# Stepwise mutation of a minibinder against a cyclin-like domain

The target is a cyclin-like domain-containing protein from Strongyloidea, possibly shown as a single domain.

Target sequence: MCSLPGSSTSDGTQGSIHKWYFTKEEANNTASIREHGFTPEKELTYRQQATRFIQVMVDQLNHNVHQRGKISQLCMCAAIMHMHRFFCFHSFKFFDYRDVAAACLFLAGKSEECPRKLELIVRVWWAKKFERHPNIPSNNHYIEAAQLIVQLENVILQTIGAFTFLTHKSS

Starting binder: MKLSKEKKKAFKSLLSKFSKAFTSGDLSLEELEIHYQLNSKAISILYDDDDDDDSDELIEKMEEFLSQ

Here is the predicted structure of the unmutated complex.
Amino acid sequence: MCSLPGSSTSDGTQGSIHKWYFTKEEANNTASIREHGFTPEKELTYRQQATRFIQVMVDQLNHNVHQRGKISQLCMCAAIMHMHRFFCFHSFKFFDYRDVAAACLFLAGKSEECPRKLELIVRVWWAKKFERHPNIPSNNHYIEAAQLIVQLENVILQTIGAFTFLTHKSS
Amino acid sequence: MKLSKEKKKAFKSLLSKFSKAFTSGDLSLEELEIHYQLNSKAISILYDDDDDDDSDELIEKMEEFLSQ
């Protein structure tokens, strides 16, 4: 389990636009709750399922891997953090949490210097998502599946990279 | 209910066209979000079998996206 210590003790005087660190009220008022009828309990359940899907992927990616080559707890926690940030701004109604989980893990691997090849991420994600058809049937289908994960990574990067850029601006 | 052979062919053709639209690199963030939503649903219809059976509506929405 990853915990985010943390905080930003720096919530001083901010205007509305450069604030990505929402207040407690704003954190309880996510897109799923505000616009799409989720109760806070349902939203929490979906966040827990997304976290579990990341954990399931990491377990599979680490299967039969020497300890030194395993995906670290730090990398997994970074992926989980990206998922939580993403779903502050986007609804579970429109973004499948399993797809977001895979894209966040791919992104976190690159940013935490623990990269996995896209093909491995895509094949593990596919197998855990499509239980009746766990093997991607052809190279052409692989390319299309991989592009779905890459396009979602793009959306995630534009969502959280803008806020990361704003917070990193302190000099 | 299983997808007909003709609809499977239509979805595979549309997915190929969606792939080309993505690689063009000119989609705005809003367009990328819509592209993802349609793309993901089409893949799920082809490979999950448990679908909502609104496949005709999805085909229409995918064609509409490509026409813009």

All structures and binding effects here were computed, and none has been tested by experiment.

## 1. S19A

According to the structural model, S19A decreased binding. In the parent, the best design so far, S19 on the binder's first helix hydrogen-bonded to target Q147. Alanine lacks the necessary hydroxyl, which may explain why the variant could not be placed reliably.

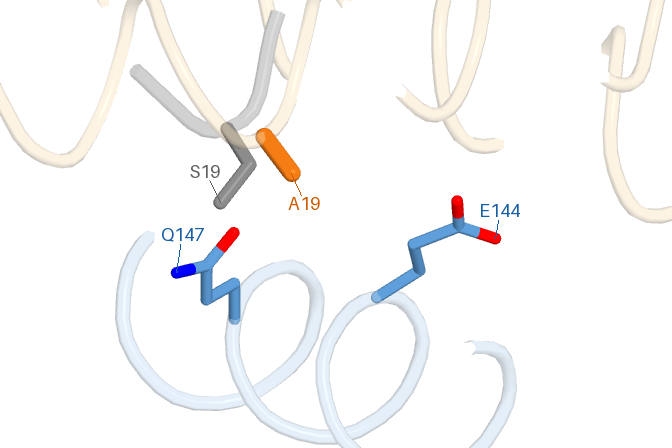
Binder mutation S19A near target E144 and Q147, with the old side chain gray, the new one orange and target residues blue. Each close-up shows one of several predicted models, with close polar atoms joined by dashes; some don't hold up in repeat predictions, and the text doesn't count them.

## 2. L15A, H35F and Y36F

Given L15A, H35F and Y36F, the binder was likely to bind much worse. L15 had only grazed target E144. On the binder's second helix, H35 had hydrogen-bonded to target Q151, and Y36 to target D99 and the D96 backbone. Phenylalanine can make none of these bonds, but the variant's placement was uncertain and the mutations' effects could not be separated.

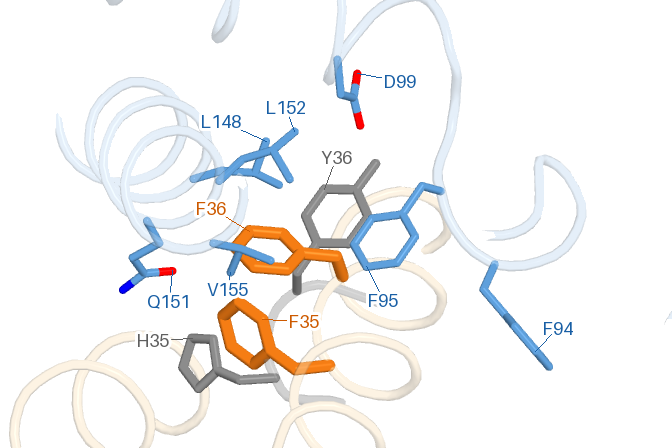
Y36F and H35F among target F94, F95, D99, L148, Q151, L152 and V155.

## 3. Y36F

In a word, the prediction for Y36F alone was worse, and by far. Besides making hydrogen bonds, Y36 had nestled among target F95, L148, Q151 and L152. Removing just its hydroxyl left no dependable binding mode, suggesting that this group anchored the ring. This mutation alone could account for step 2.

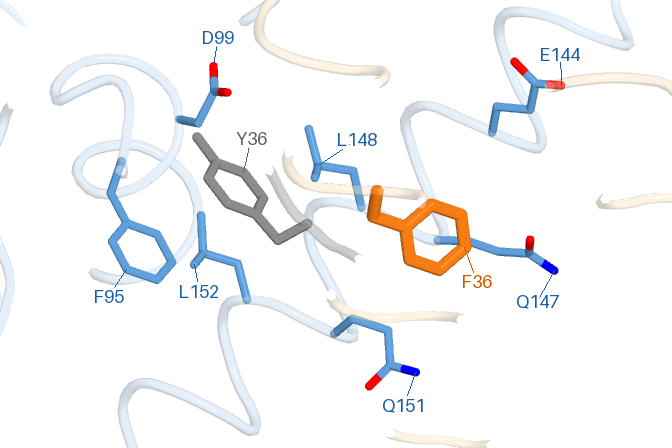
Y36F with target F95, D99, L148, Q151 and L152.

## 4. E33D

What E33D did to predicted binding was weaken it greatly. E33, on the second helix, had rested against target F95 and V155. Aspartate keeps the charge but is one methylene shorter, so reach may have mattered, although the model could not settle on a placement.

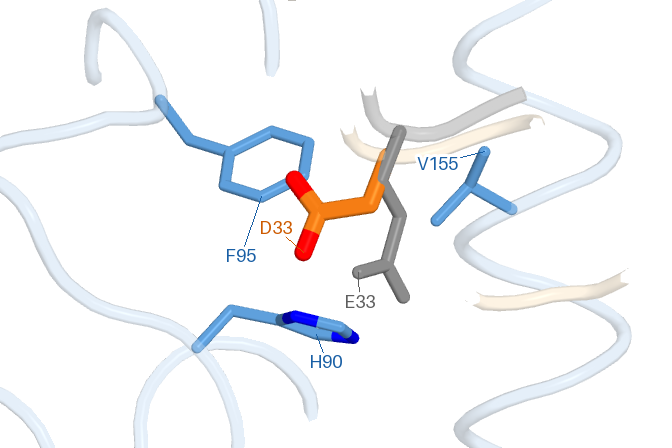
E33D beside target H90, F95 and V155.

## 5. Q37I

For Q37I, the computed call was much better. Q37, on the second helix, had touched target F94, whereas isoleucine lay against both F94 and F95. A branched hydrocarbon probably suited these aromatic rings better than a polar amide. Elsewhere, binder Y47 gained contact with target H133, and binder I43 lost target L148. This variant became the parent.

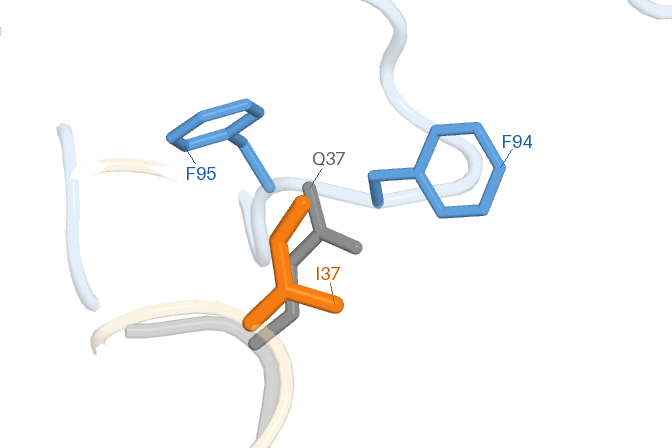
Q37I beside target F94 and F95.

## 6. I43F

The model indicated that I43F increased binding. Isoleucine, late in the second helix, had contacted target W126 and F130. Phenylalanine kept W126, gave up F130 and reached E144, A145 and L148, apparently filling the space between target helices more fully. It was carried forward.

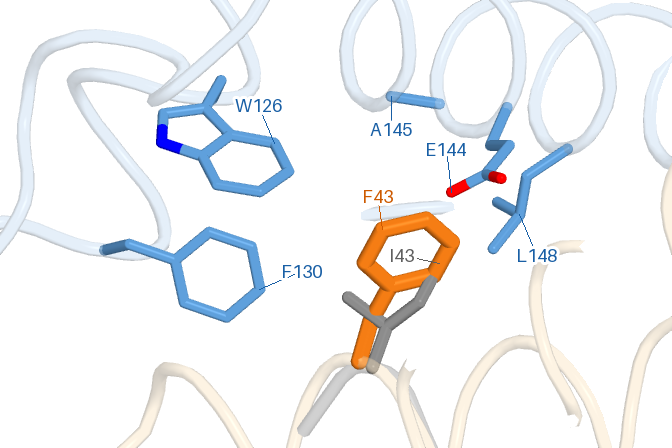
I43F among target W126, F130, E144, A145 and L148.

## 7. E33I

With E33I, the binder was expected to bind far worse. Isoleucine still touched target F95 and V155, as glutamate had, so local contacts did not explain the drop. Farther away, binder T23 lost its hydrogen bond to target Q147.

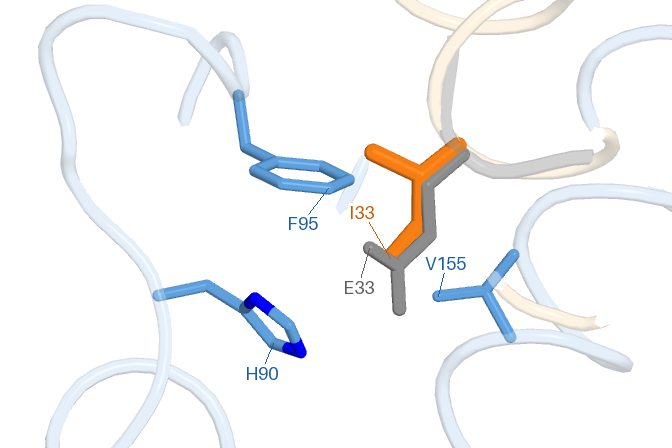
E33I near target H90, F95 and V155.

## 8. E33D

Summed up briefly, E33D in the current parent was predicted to be much worse. Where glutamate had lain against target F95 and V155, aspartate only brushed them and H90. Binder L29 also lost target V155, and binder D49 lost its salt bridge to target R132. Taken with E33I, this suggested a need for glutamate's length and charge together.

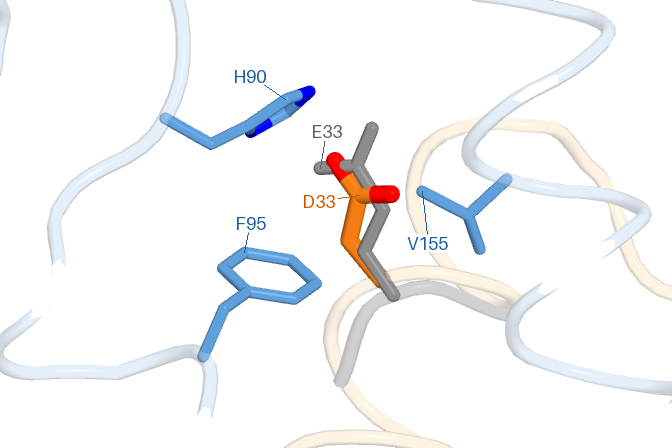
E33D with target H90, F95 and V155.

## 9. Y36Q

The modeled effect of Y36Q was to weaken binding. Glutamine preserved tyrosine's contacts with target F95, L148, Q151 and L152, but lost the hydrogen bonds to D99 and the D96 backbone. Neither a plain ring nor a flexible amide had replaced tyrosine, probably because the site needed a hydroxyl held at that distance.

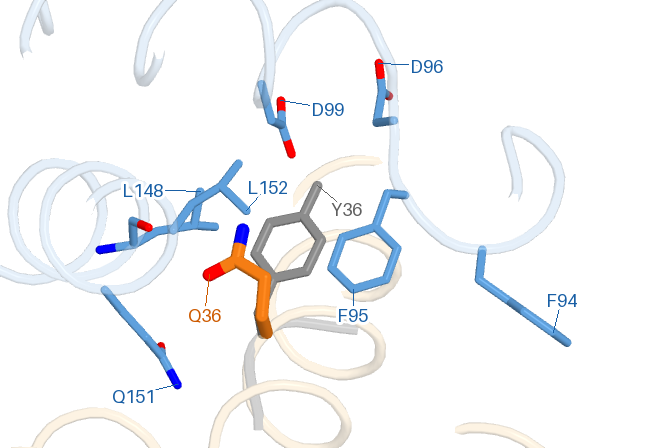
Y36Q surrounded by target F94, F95, D96, D99, L148, Q151 and L152.

## 10. D48V

D48V drew a computed call of far worse. In the loop after the second helix, D48 had formed a salt bridge with target R98 and touched F130. Uncharged valine kept only F130. Binder S19, F22 and T23 also lost their contacts with target Q147, so the salt bridge may have helped position the whole binder.

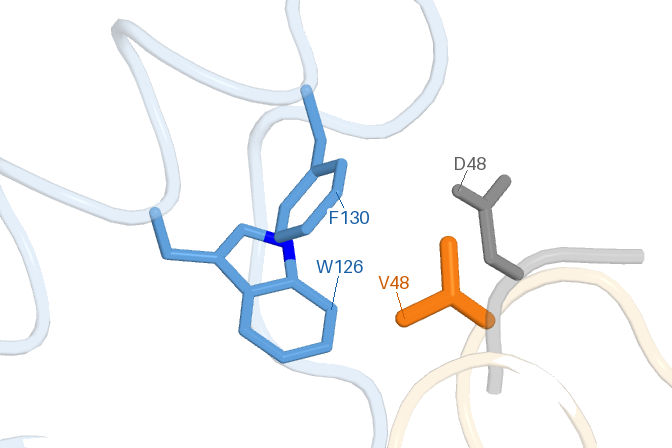
D48V near target W126 and F130, with the old binder laid onto the new pose.

## 11. F43W

According to the model, F43W sharply decreased binding. Tryptophan retained phenylalanine's contacts with target W126, E144, A145 and L148, and added H141. Binder E33 gained a hydrogen bond to target H90, while binder T23 lost its bond to target Q147. The contacts gave no clear explanation, though the larger ring may have nudged the binder out of position.

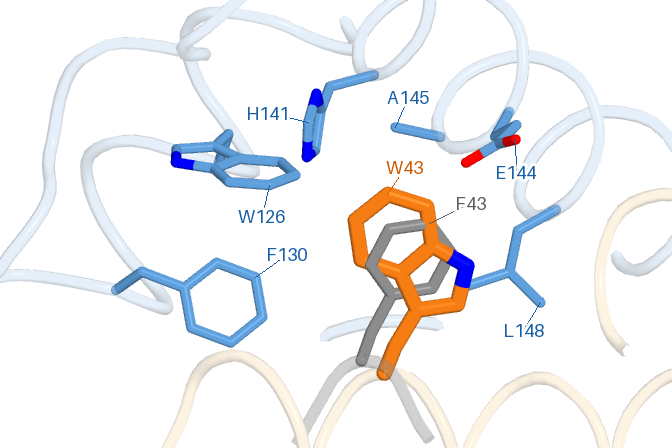
F43W among target W126, F130, H141, E144, A145 and L148.

## 12. L32K, E33I and E63K

A binder carrying L32K, E33I and E63K was likely to bind much worse. L32, on the second helix, had skimmed target Q151, N154 and V155, beside E33's site on F95 and V155. E63, on the third helix, had no stable target contact. The variant's position was uncertain, and since E33I had already scored poorly alone, little could be inferred about either lysine.

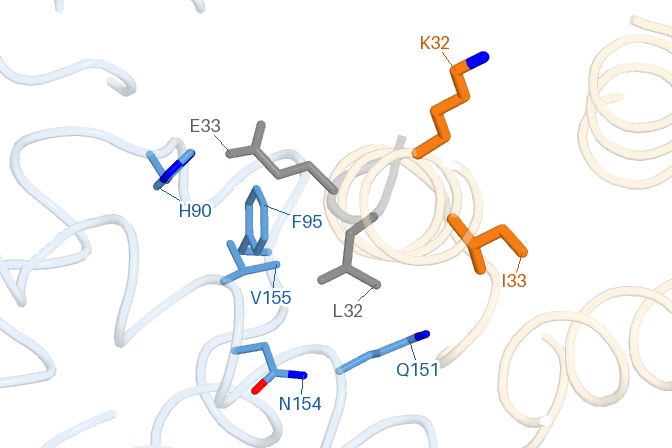
E33I and L32K near target H90, F95, Q151, N154 and V155, with the variant laid onto the parent's pose.

## 13. S44N

One word for the prediction on S44N was better. Serine, near the end of the second helix, had hardly reached target K129 and F130. Asparagine hydrogen-bonded to target D96 and K129. Its longer side chain can both donate and accept, which plausibly suited this pair of opposite charges. The mutation joined the parent.

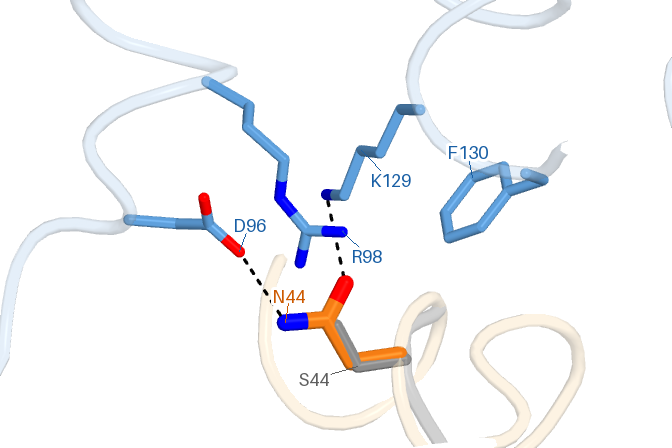
S44N with target D96, R98, K129 and F130.

## 14. F11L, L15K and N39M

Together, F11L, L15K and N39M weakened predicted binding. On the first helix, position 11 had no lasting target contact either way, while K15 turned a glancing contact with target E144 into a salt bridge. On the second helix, N39 had sat against target L148, but methionine only grazed L148 and E144. The new salt bridge evidently did not rescue the combination, and no single cause was isolated.

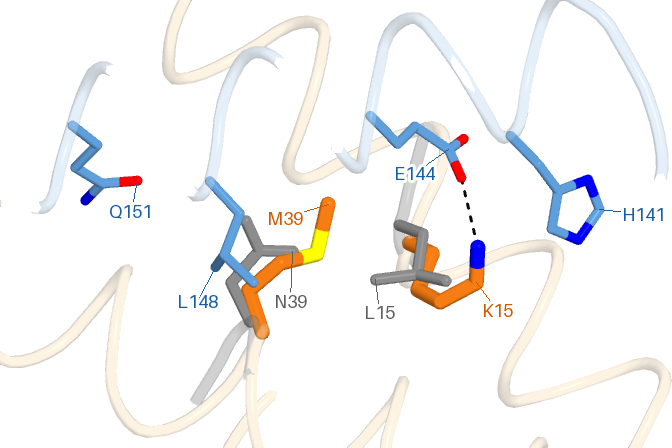
N39M and L15K near target H141, E144, L148 and Q151.

## 15. F22L, H35W and S55P

For F22L, H35W and S55P, the model's call was better. Leucine kept F22's contacts with target Q147 and Q151. Tryptophan traded H35's hydrogen bond to Q151 for broader coverage of target Q147, L148 and Q151. Position 55, on the third helix, still made no steady target contact.

Binder S16 gained a backbone hydrogen bond with target E144, while binder T23 and Y36 lost target Q147 and Q151, respectively. The broad indole may have helped, but no mutation was tested alone. All were carried forward.

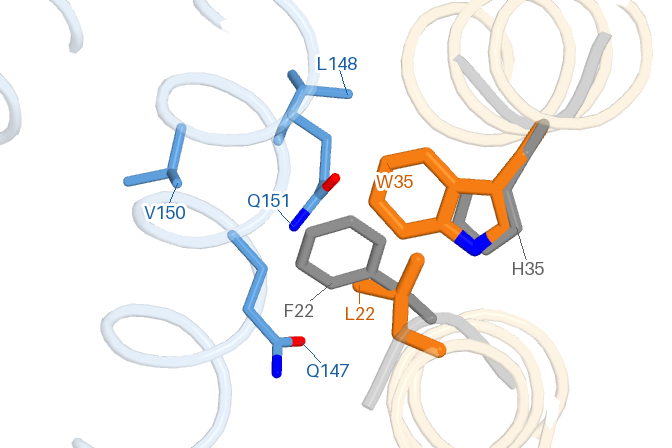
F22L and H35W beside target Q147, L148, V150 and Q151.

## 16. W35Q, S40Y and D49E

The model predicted that W35Q, S40Y and D49E greatly decreased binding. Q35 hydrogen-bonded to target Q151 but lost tryptophan's contacts with Q147 and L148. S40, on the second helix, had bonded to target D99 and touched L148. Tyrosine instead lay against F94 and D96 and bonded to the K93 and F94 backbone.

In the loop, E49 kept the salt bridge to target R132 but not D49's close packing. Binder L32 also lost target Q151, N154 and V155. Any of these losses could have contributed.

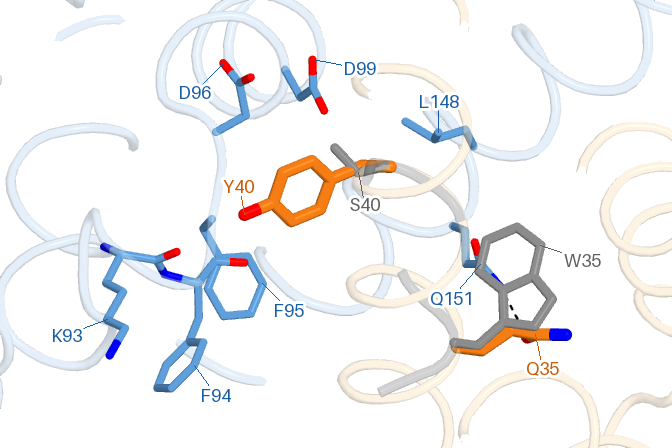
S40Y and W35Q with target K93, F94, F95, D96, D99, L148 and Q151.

## The final design and what the target wants

The best design came from step 15 and carried F22L, H35W, Q37I, I43F, S44N and S55P. It was predicted to bind far better than the start, with a confidently modeled interface.

Final binder: MKLSKEKKKAFKSLLSKFSKALTSGDLSLEELEIWYILNSKAFNILYDDDDDDDPDELIEKMEEFLSQ

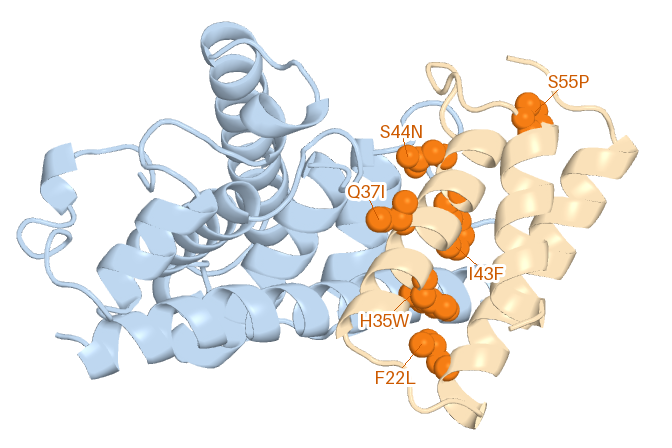
The final complex, with the target pale blue, the binder pale orange and the side chains that differ from the start as orange spheres.

The predictions favor an interface carried by the binder's second helix. They call for tyrosine at 36, bonding to target D99 and the D96 backbone, and glutamate at 33, against target F95 and V155. They also favor hydrophobic isoleucine at 37 beside target F94, phenylalanine at 43 against target W126 and A145, and asparagine at 44 bridging target D96 and K129.

At the edges, they favor serine at 19 for target Q147 and aspartate at 48 for target R98. Support for binder L22, W35, N39, S40 and D49 comes only from combined mutations, and binder Y47, which lies against target W126, F130 and H141, was never varied.

The predictions argue against removing the hydroxyl at 19 or 36, using aspartate or isoleucine at 33, neutralizing 48 with valine, or enlarging 43 to tryptophan.